Tuning a minibinder against a HicB-like antitoxin

The target was a HicB-like antitoxin domain from a Pseudomonadota toxin-antitoxin system. Its binding site comprised a helix bearing both hydrophobic and acidic side chains, a neighbouring strand and nearby loops.

Target sequence: MRPEDYELDVRPLPLEEGGGFEAVAPELPGCRSDGETPEEALRNGYDAIACWIEAAREMGRHIPTPRARAA

Starting binder, 82 residues: RDELRRLRPLGVTRRNLRRLAELVPGMPIEEIAEAFAEFSYEELLFFLFAMKRLRRLSRERGPREAEKFKEVEEAIRDEANR

Predicted structure:
Amino acid sequence: MRPEDYELDVRPLPLEEGGGFEAVAPELPGCRSDGETPEEALRNGYDAIACWIEAAREMGRHIPTPRARAA
Amino acid sequence: RDELRRLRPLGVTRRNLRRLAELVPGMPIEEIAEAFAEFSYEELLFFLFAMKRLRRLSRERGPREAEKFKEVEEAIRDEANR
Repeated sequence: MRPEDYELDVRPLPLEEGGGFEAVAPELPGCRSDGETPEEALRNGYDAIACWIEAAREMGRHIPTPRARAA
Repeated sequence: RDELRRLRPLGVTRRNLRRLAELVPGMPIEEIAEAFAEFSYEELLFFLFAMKRLRRLSRERGPREAEKFKEVEEAIRDEANR
């Protein structure tokens, strides 16, 4: 499964949280990232998905199917 | 020591990754393994994911940090497979 197949939700962060933008993959529990710009947050988000998938494979966890195929 | 437990609910933000990068390299692997023995399977998965993120980020700073995070990844896998 490819990182781009998963949803990424990008939102701005308040300055109290360091500002910038957050990217969250709602289909993968705990998978999120952030960056200074929306583009950076997306790029980091795709990298985070890749790392999540690698970790799940190494520990034998089932990787959720991207919703794009189910919806 | 107990800082690993406090970082579980905060996710893998840049702030949390920065704290892990400051904390983890200075911890003996035995202490890390003892802390992970109390973690659930999903918490171990979360930290394995975080270590992979840190390893990628630390490649530009130097290979010594990357090697330390790799050792932690091995410890996480060992605990998860017990």

All structures and binding outcomes here were predicted by computation, and none was measured. Each variant was compared with its parent, the best design up to that point.

At the start, the binder's fourth helix lay against the target's Cys51, Trp52, Ala55 and Met59. Binder Lys52, Arg53, Arg56 and Arg77 paired with the target's acidic Asp47, Glu54 and Glu58, while Arg14, on the second helix, reached the strand at Asp34. In what follows, every mutation is in the binder.

At first look, Arg14→Phe with Lys52→His seemed to hurt predicted binding. The variant could not be placed reliably on the target. Arg14 had formed a salt bridge with target Asp34, and Lys52 another with Glu58. Neither replacement carries a dependable positive charge, which may explain the loss.

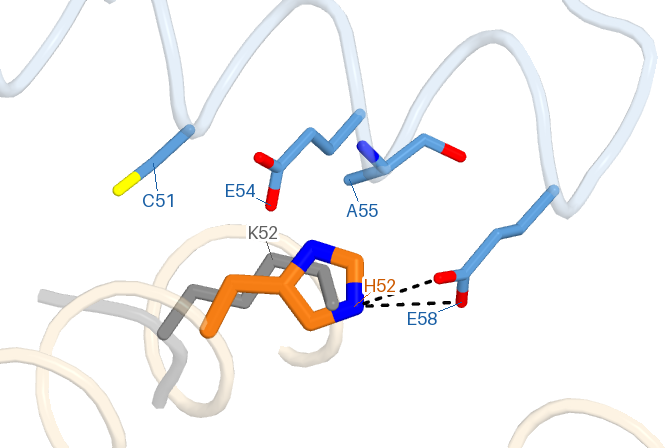
Lys52→His beside target Cys51, Glu54, Ala55 and Glu58, with the old side chain gray, the new one orange and target residues blue. In every panel, a dashed line is a polar contact in that particular model; the text follows the consensus of the predictions, so the two can differ.

Variant Leu45→Thr with Leu48→Val showed no real change in predicted affinity. On the fourth helix, Thr45 gave up target Ala55 but kept Met59 and Arg61, and Val48 still rested on Ala55 and Met59. Smaller side chains were tolerated, but the parent stayed.

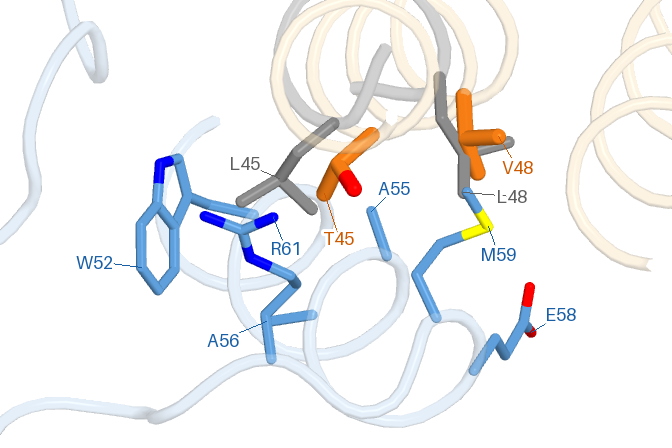
Leu45→Thr and Leu48→Val near target Ala55, Met59 and Arg61.

Relative to the parent, Leu45→Ile with Lys52→Arg sharply reduced modelled binding. No dependable complex emerged, although both mutations look conservative. Lys52 had lain along target Cys51, Glu54 and Ala55, where arginine's broader tip might fit poorly, but Ile45 could equally have been responsible.

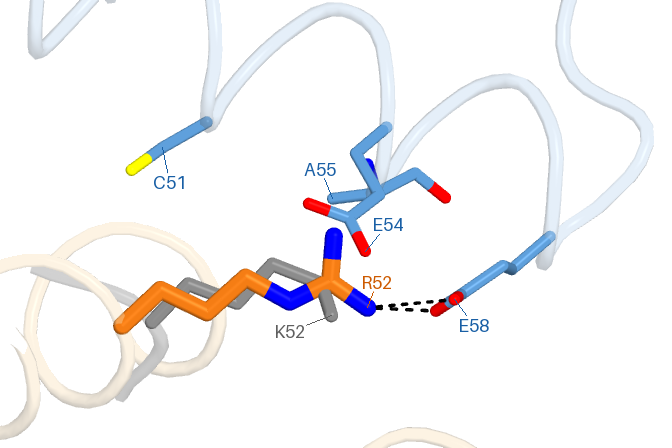
Lys52→Arg beside target Cys51, Glu54, Ala55 and Glu58.

The predicted grip of the Leu45→Phe, Arg77→Val variant tightened. Phe45 kept the leucine's contacts and added target Trp52 and Ala56. Val77, on the fifth helix, gave up the salt bridge to Glu58, and binder Arg53 lost a hydrogen bond to Ser33. The ring's fuller coverage of hydrophobic surface plausibly outweighed these losses, though it was not tested alone. Both mutations were carried forward.

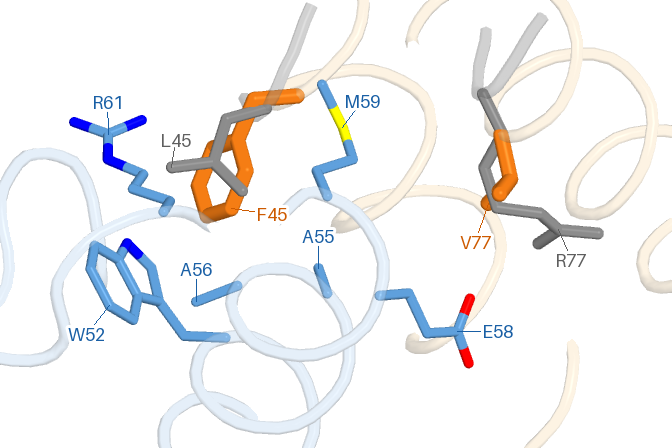
Leu45→Phe and Arg77→Val with target Trp52, Ala55, Ala56, Glu58, Met59 and Arg61.

Phe45→Ile with Leu48→Ile appeared to hurt predicted binding badly. Ile45 lost target Trp52, Ala55 and Ala56, whereas Ile48 kept the leucine's partners. A new contact between binder Val77 and target Met59 did not compensate. This again suggested that the ring mattered, and the variant was dropped.

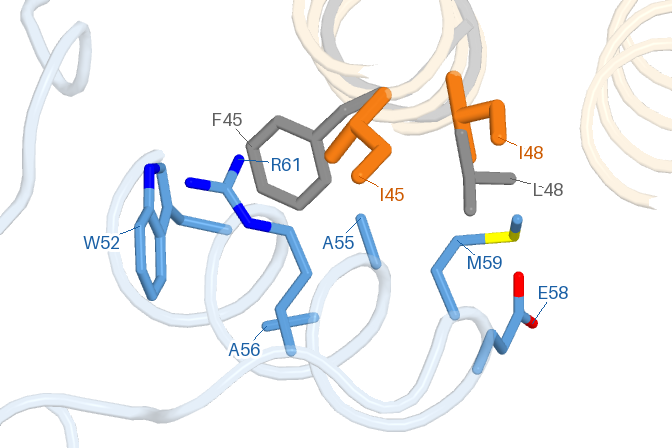
Phe45→Ile and Leu48→Ile near target Trp52, Ala55, Ala56 and Met59.

Variant Arg56→Lys with Ile76→Thr, assessed against the target, gave about the same computed affinity. Lys56 still touched target Cys51 but lost the salt bridges to Asp47 and Glu54. Thr76 lost only a glancing contact with Met59. Those bridges apparently contributed little, and the parent was retained.

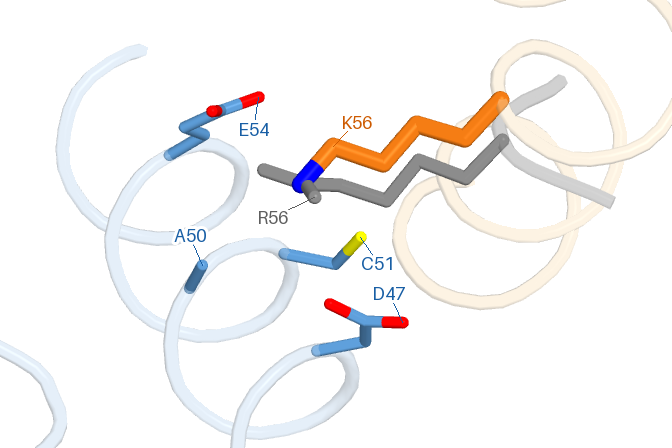
Arg56→Lys near target Asp47, Cys51 and Glu54.

The effect of Arg14→Gln with Leu44→Tyr on predicted binding was to reduce it. In this parent, Arg14 formed salt bridges with target Asp34, Glu36 and Glu40. Neutral Gln14 lost them, keeping the backbone hydrogen bond to Asp34 and adding a hydrogen bond to Ser33. Tyr44 leaned on Met59, which the leucine had only grazed. Either mutation might have caused the decline.

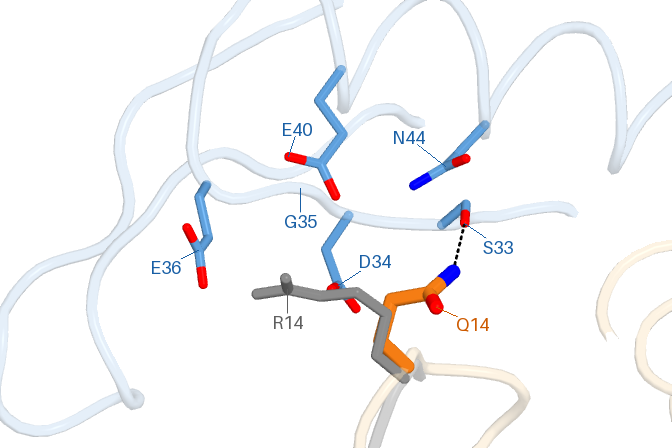
Arg14→Gln among target Ser33, Asp34, Glu36 and Glu40.

The modelled grip of the Val12→Ala, Glu42→Pro variant neither tightened nor loosened. Loop position 12 still only brushed target Arg32 and Ser33. Pro42 abandoned the salt bridge to Arg61, so that pairing seemed dispensable. Neither mutation was kept.

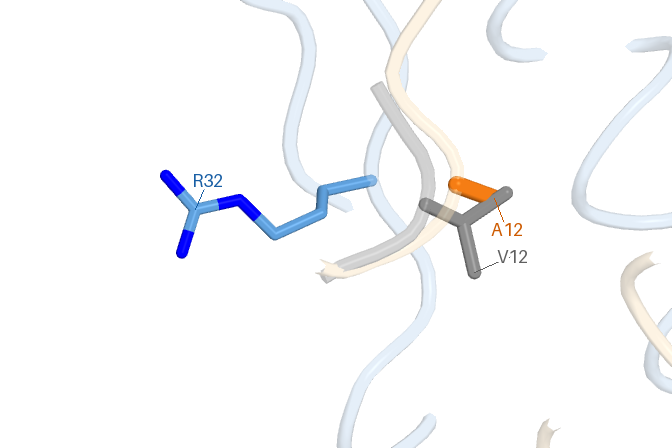
Val12→Ala beside target Arg32.

On inspection, Leu44→His with Phe49→Tyr seemed to hurt computed binding. His44 settled against target Met59, and Tyr49 kept Ala48, Cys51 and Trp52 but lost Cys31. Both mutations brought polar groups to largely nonpolar surface, a possible reason for the setback.

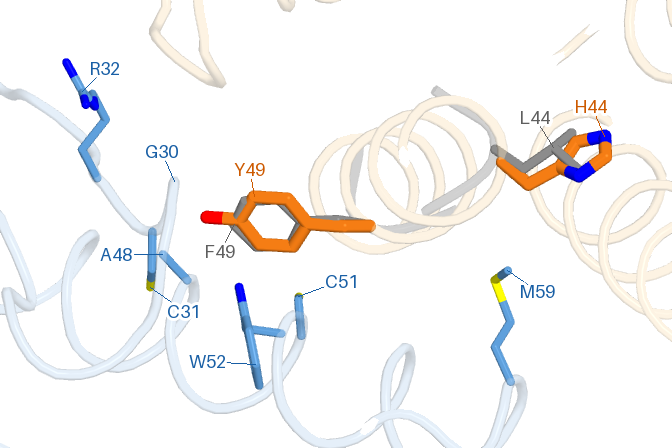
Phe49→Tyr and Leu44→His with target Cys31, Ala48, Cys51, Trp52 and Met59.

Variant Arg14→Asn with Tyr41→Met left predicted affinity about unchanged. Asn14 lost the salt bridges but made extra hydrogen bonds with target Asp34, perhaps enough to compensate. Met41 lost the tyrosine's hydrogen bond to the backbone of target Met59, at little apparent cost. The parent stood.

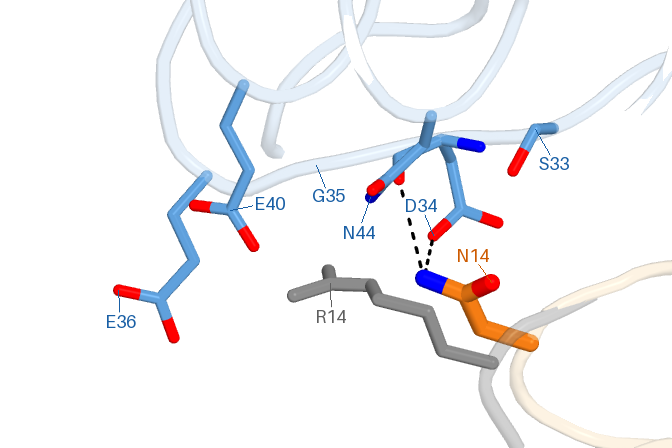
Arg14→Asn near target Asp34, Glu36 and Glu40.

What Ala21→Gly with Arg56→Lys did to modelled binding was essentially nothing. Position 21, on the second helix, had no lasting target contact in either form. Lys56 again lost the bridges to target Asp47 and Glu54, reinforcing the inference that they were optional. This variant was also set aside.

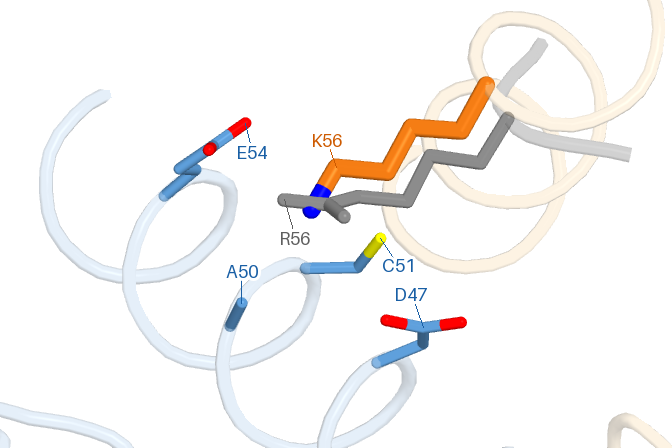
Arg56→Lys alongside target Asp47, Cys51 and Glu54.

The predicted grip of the Arg14→Lys, Phe49→Met variant held roughly steady. Lys14 kept the backbone hydrogen bond to target Asp34 and a salt bridge to Glu40. Met49 touched only Trp52, giving up Cys31, Ala48 and Cys51. A ring therefore seemed unnecessary at position 49, although the parent was not displaced.

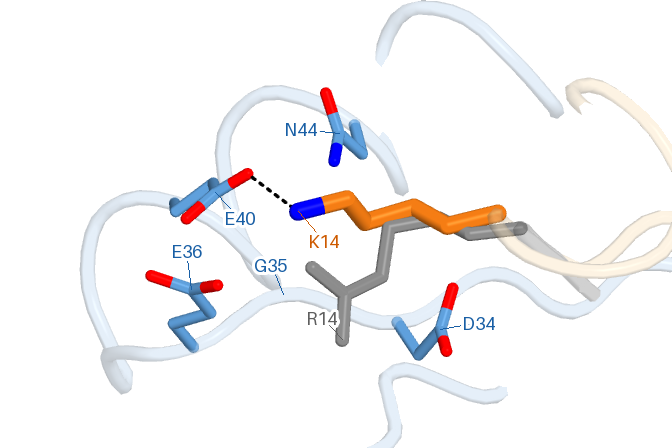
Arg14→Lys near target Asp34, Glu36 and Glu40.

Tyr41→Gln with Phe49→Val seemed to help predicted binding. Gln41 lost the hydrogen bond to target Met59 and only skimmed that residue and Arg61. Val49 retained Cys51 and Trp52 while releasing Cys31 and Ala48. Smaller side chains may have let the helix seat more comfortably, but the contacts alone did not explain the gain. This variant became the parent.

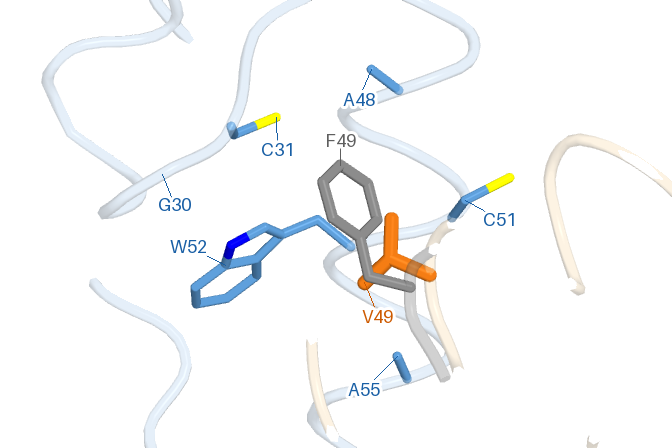
Phe49→Val near target Cys31, Ala48, Cys51 and Trp52.

Variant Arg14→Gln with Lys68→His showed a loss in computed affinity. Gln14 again traded salt bridging, here with target Asp34, for a hydrogen bond to Ser33. Position 68, on the fifth helix, stayed clear of the target, making the glutamine the likelier cause. Lost charge could not be the whole explanation, since neutral asparagine had been tolerated.

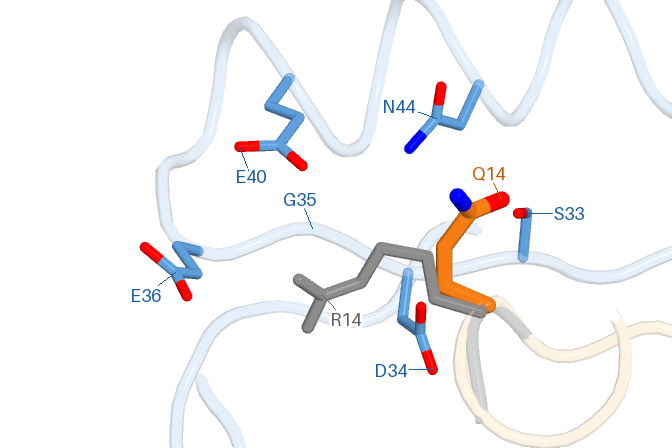
Arg14→Gln beside target Ser33, Asp34 and Gly35.

Compared with the parent, Gln41→Phe with Arg53→Trp reduced predicted binding. Phe41 lay against target Met59, and Trp53 added Ser33 and Asn44 to the arginine's contacts with Asp47, Ala48 and Cys51. However, binder Lys52 lost a salt bridge to Glu54. A bulky, uncharged ring may have suited this acidic edge poorly, despite touching more of it.

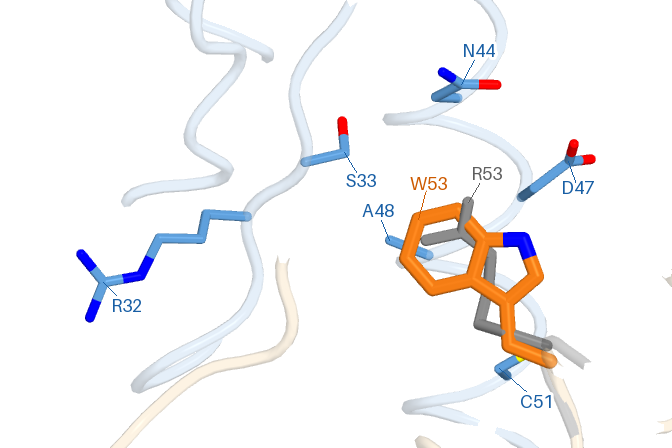
Arg53→Trp among target Ser33, Asn44, Asp47, Ala48 and Cys51.

The modelled grip of the Gly11→Pro, Glu42→Asp variant tightened. Loop residue Pro11, like the glycine, hardly met target Arg32, and Asp42 preserved the salt bridge to Arg61. Binder Phe46 now contacted target Trp52 in place of Val49. A stiffer loop or a shorter acidic side chain might have adjusted the fit, but the two could not be separated. Both were carried forward.

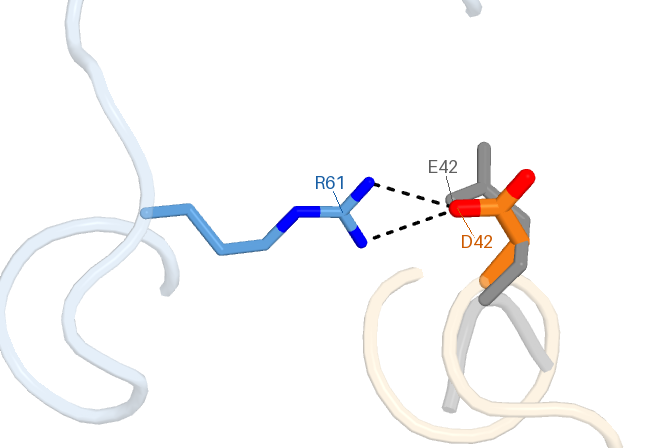
Glu42→Asp beside target Arg61.

Val49→Ala with Arg53→Tyr appeared to hurt predicted binding severely. Ala49 only grazed the target's Cys51, Trp52 and Ala55. Tyr53 kept Cys51 and exchanged Ala48 for Asp47, while binder Phe46 came away from Trp52. Too little bulk at position 49, a ring at position 53, or both may have disturbed the packing. The variant was discarded.

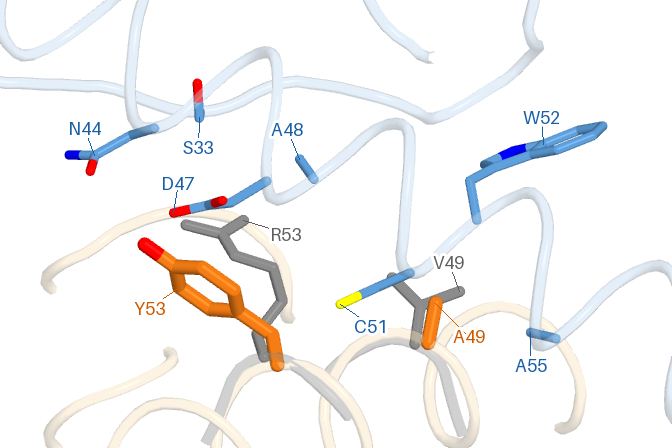
Arg53→Tyr and Val49→Ala near target Asp47, Ala48, Cys51 and Trp52.

The best design overall thus carried Gly11→Pro, Tyr41→Gln, Glu42→Asp, Leu45→Phe, Phe49→Val and Arg77→Val. It was predicted to bind far better than the starting design, and its interface was modelled with confidence.

Final binder: RDELRRLRPLPVTRRNLRRLAELVPGMPIEEIAEAFAEFSQDELFFFLVAMKRLRRLSRERGPREAEKFKEVEEAIVDEANR

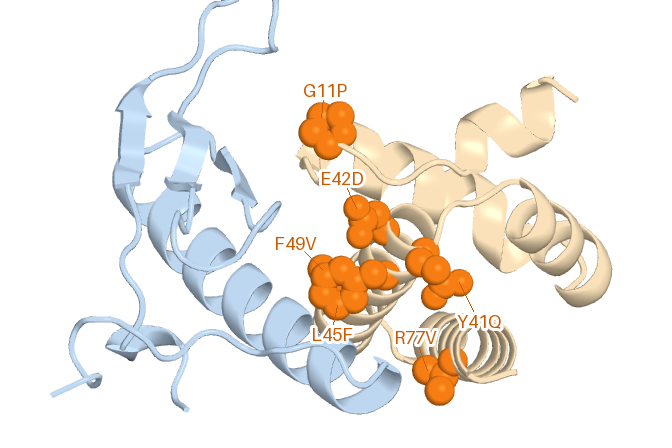
The whole final complex, with the target pale blue, the binder pale orange and side chains that differ from the start as orange spheres.

Because mutations came in pairs, the lessons for single positions remained inferences. The predictions favored a hydrophobic core on the binder's fourth helix: phenylalanine at 45 covering target Trp52, Ala55, Ala56 and Met59, supported by Phe46 on Trp52, an aliphatic residue at 48 and a compact valine at 49 against Cys51.

Around this core, they favored keeping binder Lys52 near target Glu54 and Glu58, Arg53 over Ala48 and Cys51, and a backbone hydrogen bond from position 14 to Asp34, with arginine, lysine or asparagine there. The best design had aspartate at 42 facing target Arg61, though salt bridges from binder positions 42, 56 and 77 appeared optional. The predictions disfavored variants with isoleucine at 45, histidine or arginine at 52, rings at 44 or 53, tyrosine or alanine at 49, and glutamine or phenylalanine at 14.